Student: The target is a TPR repeat-containing protein from Fontibacillus: MTREELIAQLDAWHEEDEFQQIVDEINLIPTSFIDDELAVHLGRALNNLGRYKEALKWFLKIDEEGRNNPLWHFRVGYAYYYLDQNEEAAQEFEIAHQMDPEDEDTLTFLEWSRNEAAAQPEDN

The starting nanobody, numbered sequentially along its chain, is: QVQLVESGGGLVQTGGSLRLSCAASGRTYSIGLMGWFRQAPGKEREFVSSIEWKKGPTFYANSVKGRFTISRDNAKNTVYLQMNSLKAEDTAVYYCAAPKEFSSKYYDPDAYDYWGQGTQVTVSS

Backbone model:
């Protein structure tokens, strides 16, 4: 399977809600060869499966150039939000909102993260 | 591969109460929002209420505010709609729905990808 065919298959699985197949396919690749593009596909699939800590692991391997992207910040914030790391989520959604002010989903999650952070006890 | 099953519909008198349940199975853990919609005969499907699945921000159509309460039980993957002070205009088939990915358009049926088969609620005098 060519690289182009792999990416097309990953996109097709995403559209069909076959997130575990995405994870299984990318896990056949040695970890040291999983580049930033594959890490995005894997992290997004893991987020959709509710495996938020694993998703963060892959998103945080992406380099600084790849992080200069509102979607990266949104996806990282999304994982933090559902892990109840609300201050971290709000920080990421704020950056995503600054980069893409018209995205209503980012604004909604930013507001939700801030509300949850304000209501949360500070001790862990 | 999300499956949604509504239950709890039935016949009730005006002023009465009913509680609907929506049991979710499959990969619902990643779904952030669940909604209730209703459709009366000859009318378009309309928004009733929605809840953020895991943490619980709630939303209501103006026509049901103060009478209906949405809640969740994450351990059972179930969302509830408590309907009090029922009126004849609440008569409809009630559907639960969930998006594939989050959308801030919680009121818009087009933002939802998975739908249950519906449960009939009939309010009579």
């Amino acid at each position: 399977m060519t690289r182009e065919e792999l990416i097309a298959q990953l996109d097709a699985w995403h559209e069909e809600d076959e997130f575990q197949q995405i994870v299984d396919e990318i896990n056949l690749i040695p970890t040291s060869f999983i580049d930033d593009e594959l890490a995005v596909h894997l992290g997004r699939a893991l987020n959709n499966l509710g495996r938020y800590k694993e998703a963060l692991k892959w998103f945080l391997k992406i380099d600084e150039e790849g992080r200069n992207n509102p979607l990266w910040h949104f996806r990282v914030g999304y994982a933090y939000y559902y892990l109840d790391q609300n201050e971290e989520a709000a920080q990421e959604f704020e950056i995503a909102h600054q980069m893409d002010p018209e995205d209503e989903d980012t604004l909604t999650f930013l507001e939700w993260s801030r509300n949850e952070a304000a209501a949360q006890p500070e001790d862990n | 591969q999300v499956q949604l099953v509504e239950s709890g519909g039935g016949l009730v008198q005006t002023g009465g109460s009913l509680r609907l349940s929506c049991a979710a199975s499959g990969r619902t853990y990643s779904i952030g929002l669940m909604g209730w919609f209703r459709q009366a005969p000859g009318k378009e499907r309309e928004f009733v209420s929605s809840i953020e699945w895991k943490k619980g921000p709630t939303f209501y159509a103006n026509s049901v505010k103060g009478r209906f309460t949405i809640s969740r039980d994450n351990a059972k993957n179930t969302v509830y709609l408590q309907m009090n002070s029922l009126k004849a205009e609440d008569t409809a088939v009630y559907y639960c729905a969930a998006p594939k990915e989050f959308s801030s358009k919680y009121y818009d049926p087009d933002a939802y990808d998975y739908w249950g088969q519906g449960t009939q609620v009939t309010v009579s005098s």

Tutor: All structures and effects on binding here are computed predictions, untested by experiment.

Student: The binder's Phe59 rests on target Trp112, Pro99 has no steady contact, and Glu101 hydrogen-bonds to target His14. Would a variant with p.Phe59Arg, p.Pro99Asn and p.Glu101Tyr outcompete the starting design?

Tutor: Yes, it is predicted to, and it becomes the incumbent. Tyr101 hydrogen-bonds to target Asp17 and lies against Asp17, Phe19 and Asn48, while Arg59 only grazes the target and Asn99 stays uninvolved. The binder's Lys100 gains a salt bridge to target Asp17, though it and binder Tyr114 lose hydrogen bonds. The tyrosine's broader contact may explain the gain, but no change is isolated.

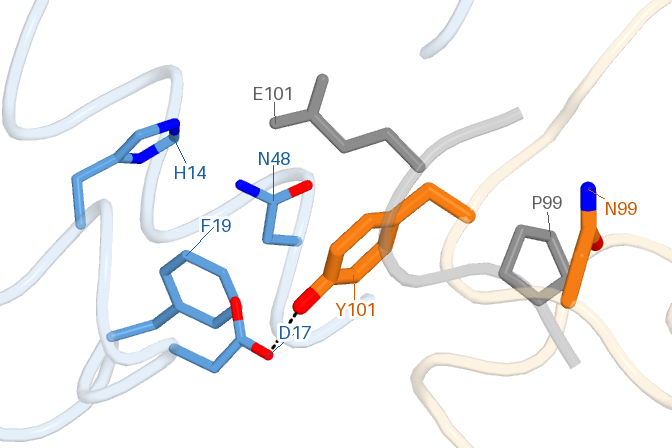
The changes p.Glu101Tyr and p.Pro99Asn, with old side chains gray, new ones orange, and target His14, Asp17, Phe19 and Asn48 blue. Each close-up shows one of several predicted models, with close polar atoms joined by dashes; some don't hold up in repeat predictions, and the text doesn't count them.

Student: Beside that tyrosine, the binder's Phe102 nestles among target Asp105, Thr108, Phe109 and Trp112, and its Leu33 brushes that tryptophan. Do p.Leu33Glu, p.Tyr101Asp and p.Phe102Tyr weaken or strengthen the grip?

Tutor: They weaken the predicted grip. Glu33 has no steady partner, Asp101 hardly reaches target Asn48, and Tyr102 keeps only target Phe109. Both aromatic positions lose packing, and added carboxylates probably suit this acidic surface poorly.

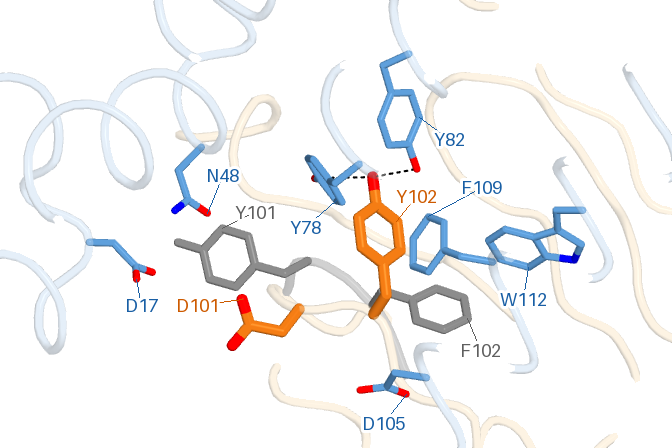
The changes p.Phe102Tyr and p.Tyr101Asp, with target Asp17, Asn48, Phe109 and Trp112.

Student: The binder's Lys55 forms a salt bridge with target Asp84 and hydrogen bonds with Asn86 and the Tyr81 backbone. Its Ser104 hydrogen-bonds to target Glu104 and Asp105. What would you anticipate from p.Lys55Tyr and p.Ser104Arg?

Tutor: A large decline in predicted binding, with no reliable pose. Tyrosine cannot replace lysine's charge, and arginine may be too bulky for the serine's place.

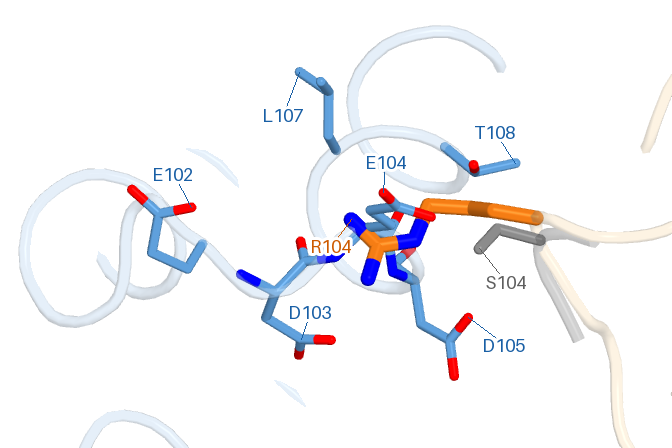
The change p.Ser104Arg, overlaid on the incumbent's pose near target Glu104 and Asp105.

Student: The binder's Arg27 bonds to target Glu18 and the Asp17 backbone, and its Tyr29 leans on target Leu49. Do p.Arg27Lys and p.Tyr29Phe, with p.Leu33Phe near target Trp112, make it stick better?

Tutor: No, modeled binding is worse. Phe33 now presses on target Trp112, but Lys27 only skims the target and Phe29 loses steady contact. Those losses apparently outweigh the new packing.

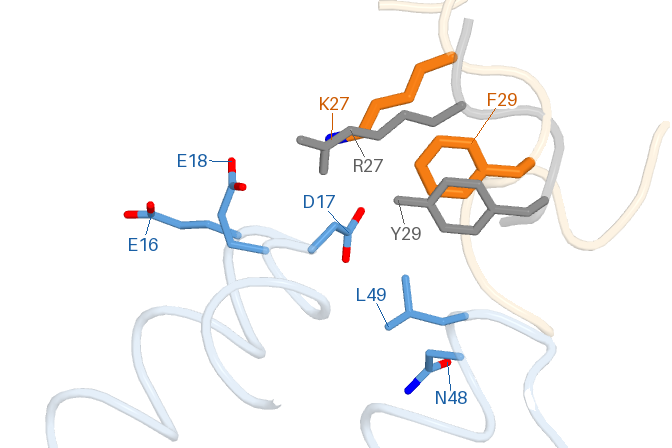
The changes p.Arg27Lys and p.Tyr29Phe, with target Asp17, Glu18 and Leu49.

Student: The incumbent's Ser30, Met34 and Asp110 make no steady target contact. Would a variant with p.Ser30Leu, p.Met34Val and p.Asp110Asn outcompete it?

Tutor: Yes, plausibly it would, by prediction, and all these changes carry forward. Leu30 settles against target Asp17, while Val34 and Asn110 stay out of contact. Added packing may help, as may removing a negative charge, but their shares are unknown.

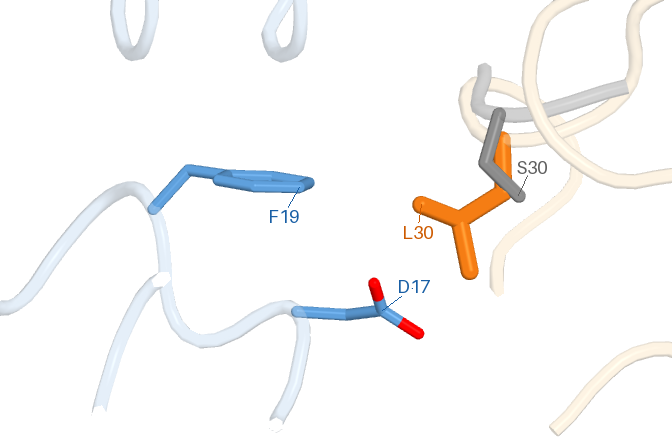
The change p.Ser30Leu beside target Asp17 and Phe19.

Student: The binder's Lys55 still pairs with target Asp84, and its Ser103 grazes target Asp105. Do p.Lys55Tyr and p.Ser103Thr weaken or strengthen the grip?

Tutor: They greatly weaken the predicted grip, leaving no trustworthy pose. Both variants with Tyr55 fare this way, which points to the loss of lysine's polar network, although each carries another change.

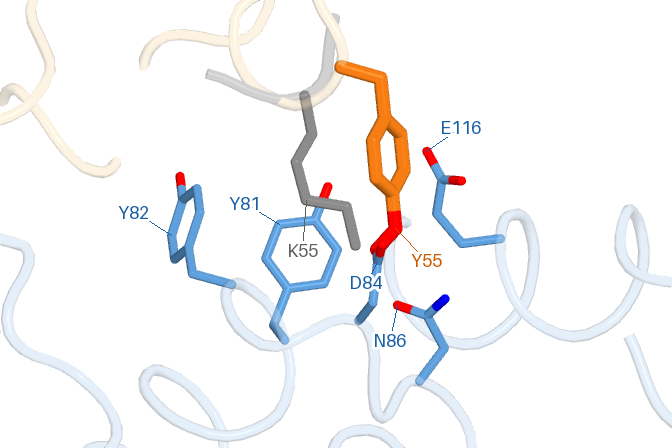
The change p.Lys55Tyr among target Tyr81, Tyr82, Asp84 and Asn86.

Student: The binder's Lys54 lies against target Tyr52 and Tyr82, and its Ser104 bonds to target Glu104 and Asp105. What would you expect from p.Lys54Arg and p.Ser104Glu?

Tutor: A steep decline in computed binding, without a dependable pose. Glutamate would sit beside the target's carboxylates, so repulsion is a reasonable guess, though Arg54 may contribute.

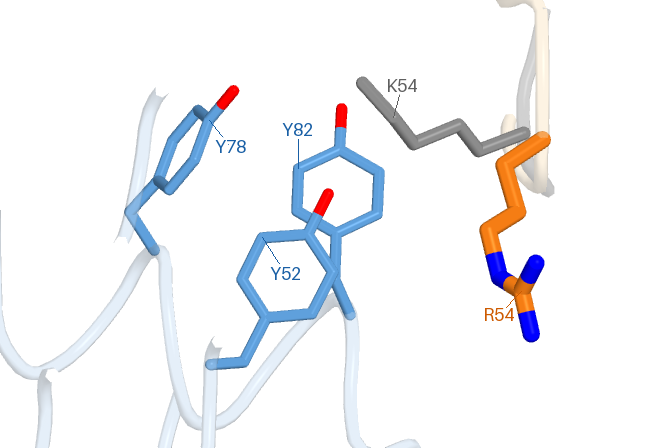
The change p.Lys54Arg, overlaid on the incumbent's pose near target Tyr52, Tyr78 and Tyr82.

Student: In the incumbent, Arg59 now forms a salt bridge with target Glu111, Tyr101 engages target Asp17, Phe19 and Asn48, and binder Asp108 has no steady partner. Do p.Arg59Phe, p.Tyr101Glu and p.Asp108Asn improve binding?

Tutor: No, predicted binding is far worse. Phe59 returns to target Trp112, but Glu101 and Asn108 hold nothing steadily, and binder Phe102 slips off target Asp105. Giving up both the salt bridge and the tyrosine's contacts is the likely cost.

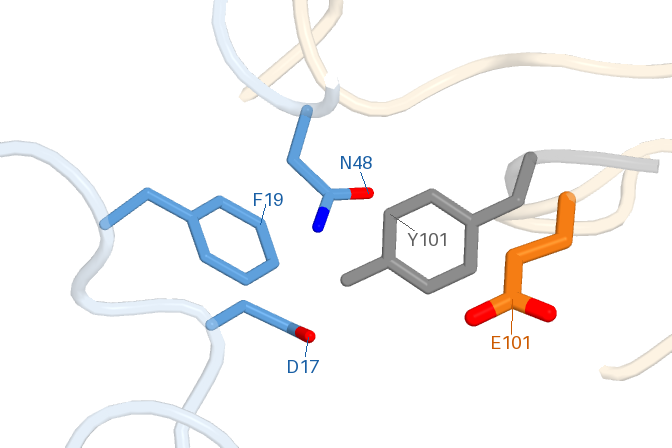
The change p.Tyr101Glu, with target Asp17, Phe19 and Asn48.

Student: The binder's Lys55 and Lys100 pair with target Asp84 and Asp17, and its Phe102 sits by target Phe109 and Trp112. Would a variant with p.Lys55Val, p.Lys100Asn and p.Phe102Met outcompete the incumbent?

Tutor: No, it is predicted to lose badly, and its placement is uncertain. Removing salt bridges and an aromatic ring together probably strips away too much support.

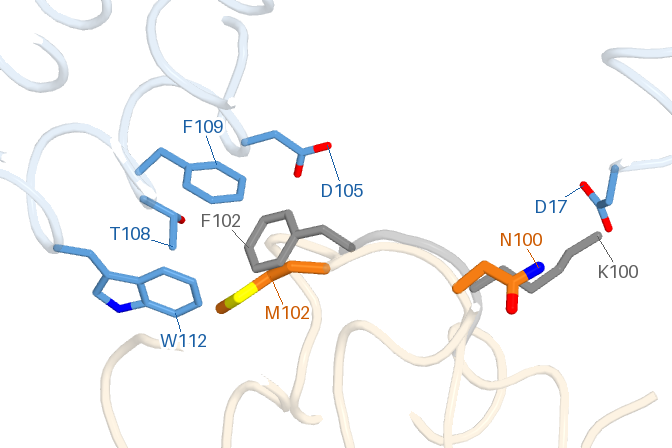
The changes p.Phe102Met and p.Lys100Asn, overlaid on the incumbent's pose with target Asp17, Phe109 and Trp112.

Student: Do p.Arg59Leu, p.Tyr101Gln and p.Ser103Gly weaken or strengthen the grip? The old residues meet target Glu111, the Asp17 patch and, faintly, Asp105, respectively.

Tutor: They weaken it in the model. Leu59 merely brushes target Trp112, and Gly103 remains marginal. Gln101 hydrogen-bonds to target Tyr78 and the Asn48 backbone, and binder Leu33 and Lys105 gain packing. However, binder Phe102 leaves target Asp105, Thr108 and Trp112, suggesting that new bonds do not repay an unseated ring and a lost salt bridge.

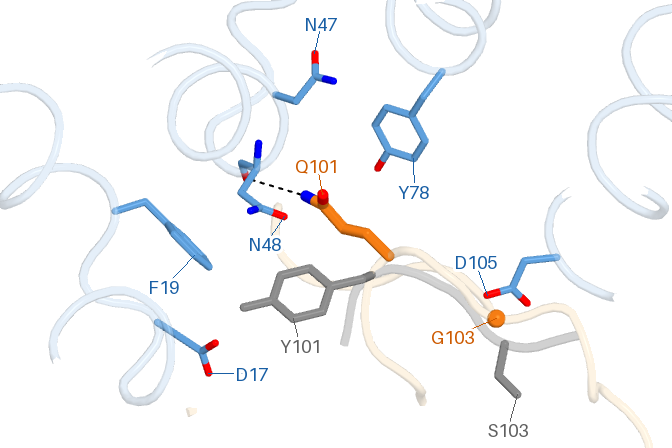
The changes p.Tyr101Gln and p.Ser103Gly, with target Asp17, Asn48, Tyr78 and Asp105.

Student: What would you anticipate from p.Arg59Lys and p.Phe102Ile, which replace the partner of target Glu111 and the ring against target Asp105, Thr108, Phe109 and Trp112?

Tutor: A decline in predicted binding. Lys59 scarcely reaches target Glu111, Ile102 retains only target Phe109 and Trp112, and binder Tyr101 loses target Phe19. Keeping charge and hydrophobicity seems insufficient without the same reach and shape.

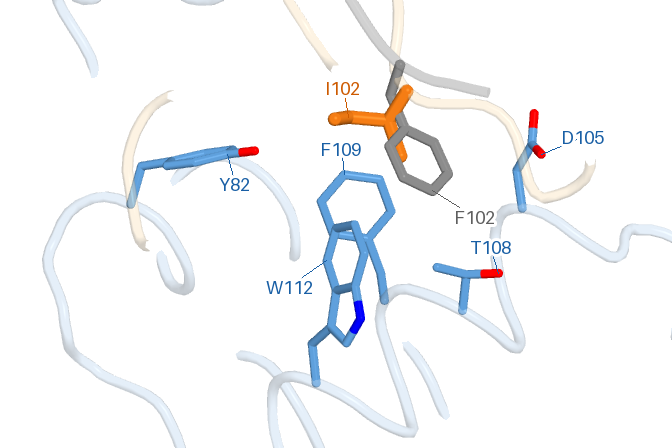
The change p.Phe102Ile among target Asp105, Thr108, Phe109 and Trp112.

Student: The binder's Leu30 and Tyr101 both touch target Asp17, while its Arg59 holds target Glu111. Do the reversions p.Leu30Ser, p.Arg59Phe and p.Tyr101Glu make it stick better?

Tutor: No, computed binding is much worse. Ser30 and Glu101 only graze target Asn48, Phe59 rests on target Trp112, and binder Ser104 loses its hydrogen bond to target Glu104. This supports the incumbent's residues as a group without separating them.

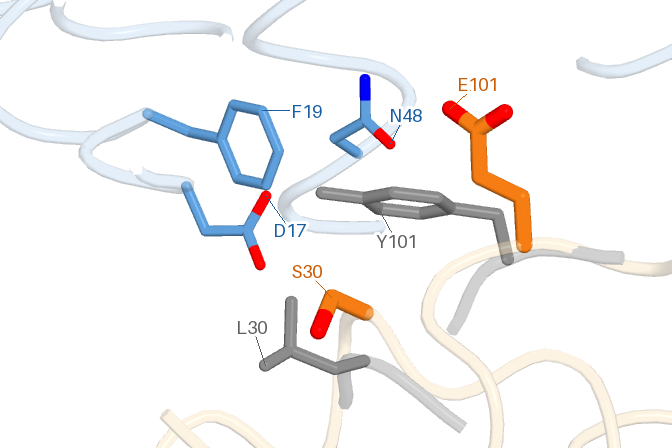
The changes p.Tyr101Glu and p.Leu30Ser, with target Asp17, Phe19 and Asn48.

Student: The binder's Tyr29 leans on target Leu49, and its Ser104 hydrogen-bonds to target Glu104 and Asp105. Would a variant with p.Tyr29Ser and p.Ser104Ala outcompete the incumbent?

Tutor: Yes, it is expected to, and it becomes the new incumbent. Ser29 has no steady contact. Ala104 gives up the hydroxyl's bonds but still fits against both acidic residues and keeps the backbone hydrogen bond to target Asp105. The hydroxyl seems dispensable, but these contacts do not explain the gain.

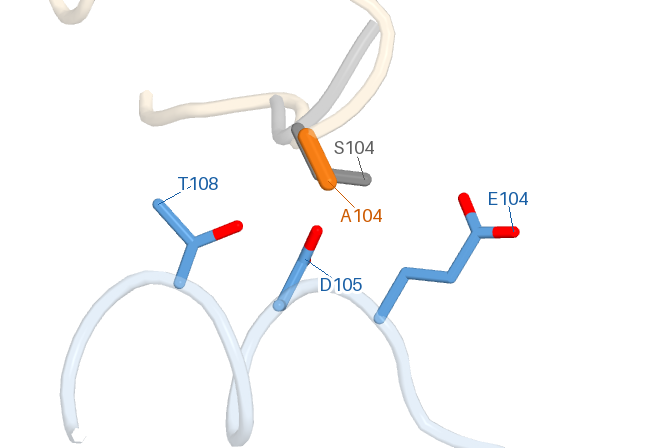
The change p.Ser104Ala beside target Glu104, Asp105 and Thr108.

Student: That alanine lies against target Glu104 and Asp105, and binder Arg27 bonds to the backbone of target Asp17. Do p.Arg27His and p.Ala104Gln weaken or strengthen the grip?

Tutor: They sharply weaken the modeled grip, and no convincing pose emerges. Glutamine may crowd the backbone's close approach to the target, while histidine may lack arginine's reach.

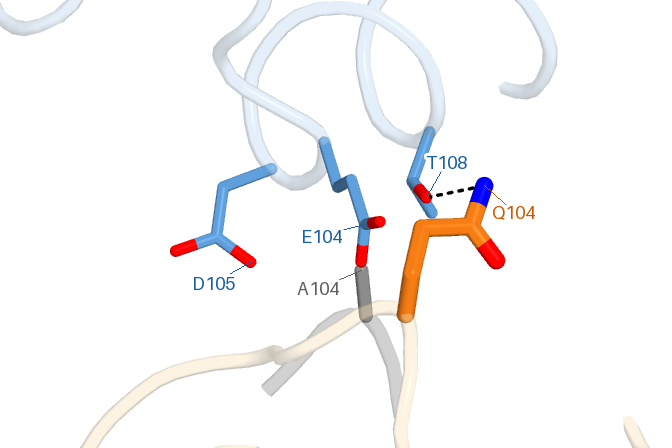
The change p.Ala104Gln beside target Glu104, Asp105 and Thr108.

Student: The binder's Tyr101 holds target Asp17 and Phe19, and its Phe102 lies on the target helix bearing Phe109. What would you expect from p.Tyr101Trp and p.Phe102Leu?

Tutor: A large predicted decline. Trp101 finds no steady contact, and Leu102 meets only target Tyr82 and Phe109. Binder Arg27 gains a salt bridge to target Glu18, but binder Lys105 loses one to target Glu104. The replaced rings probably provide a fit that hydrophobicity alone cannot.

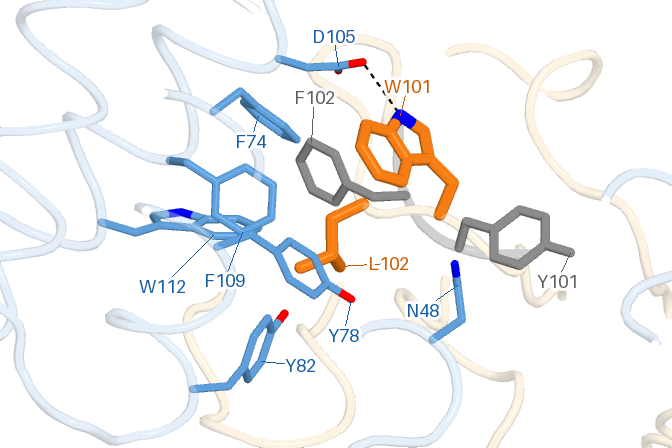
The changes p.Phe102Leu and p.Tyr101Trp, with target Asn48, Tyr82, Phe109 and Trp112.

Student: The binder's Lys54 rests on target Tyr82, and its Phe102 on target Asp105, Thr108, Phe109 and Trp112. Do p.Lys54Pro and p.Phe102Tyr improve binding?

Tutor: No, predicted binding is far worse. Both keep their packing, and Tyr102 even adds a hydrogen bond to target Asp105. Despite other gains, binder Glu52 loses its hold on target Tyr82, and binder Arg59 its salt bridge. Proline may distort CDR2, or the added hydroxyl may nudge the binder out of place.

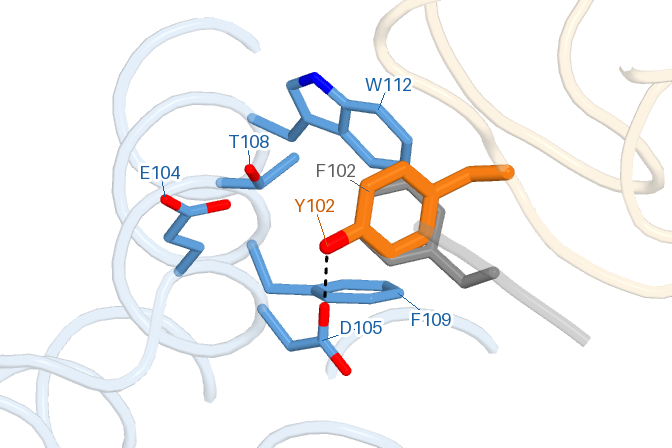
The change p.Phe102Tyr among target Asp105, Thr108, Phe109 and Trp112.

Student: Would a variant with p.Tyr101Val, p.Phe102Tyr and p.Ala104Arg outcompete the incumbent? The old residues cover target Asp17, Phe19 and the helix from Glu104 to Trp112.

Tutor: No, it is predicted to lose heavily. The pose shifts, putting Val101 on target Tyr78, Tyr102 on target Asn48 and Tyr78, and Arg104 on target Asp105 and Phe109. Binder Lys105 loses its salt bridge. Arginine's bulk may displace CDR3 despite its complementary charge.

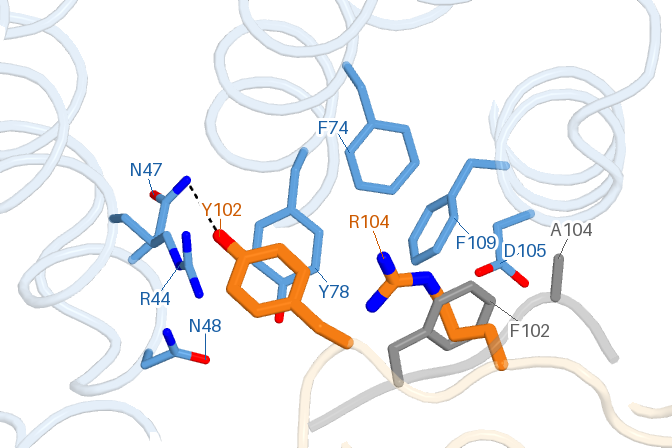
The changes p.Phe102Tyr and p.Ala104Arg, with the incumbent overlaid on the new pose near target Asn48, Tyr78, Asp105 and Phe109.

Student: Which design is best overall?

Tutor: The one carrying p.Tyr29Ser, p.Ser30Leu, p.Met34Val, p.Phe59Arg, p.Pro99Asn, p.Glu101Tyr, p.Ser104Ala and p.Asp110Asn. Its interface is confidently modeled, and its predicted binding is far better than the start's. Its sequence is: QVQLVESGGGLVQTGGSLRLSCAASGRTSLIGLVGWFRQAPGKEREFVSSIEWKKGPTRYANSVKGRFTISRDNAKNTVYLQMNSLKAEDTAVYYCAANKYFSAKYYDPNAYDYWGQGTQVTVSS

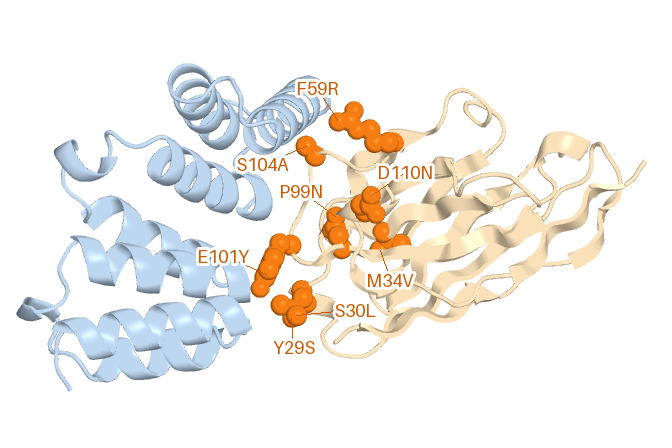
The final complex, with the target pale blue, the binder pale orange and side chains that differ from the start as orange spheres.

Student: What does this target want from a binder?

Tutor: The predictions favor fitted aromatic rings supported by positive charges, though every variant combines changes, so individual roles are inferred. In CDR3, they favor Tyr101 against target Asp17 and Phe19, Phe102 against target Phe109 and Trp112, and a small residue at 104 whose backbone can bond to target Asp105.

Around these, the binder's Lys55, Arg59, Lys100 and Lys105 pair with target Asp84, Glu111, Asp17 and Glu104, respectively. Its Glu52 and Lys54 hold target Tyr82, while its Arg27 and Leu30 meet target Asp17.

The predictions disfavor binders with an acid at 101, a long side chain at 104, proline at 54, or the replacements tried for Lys55 and Phe102, even one as similar as tyrosine for phenylalanine.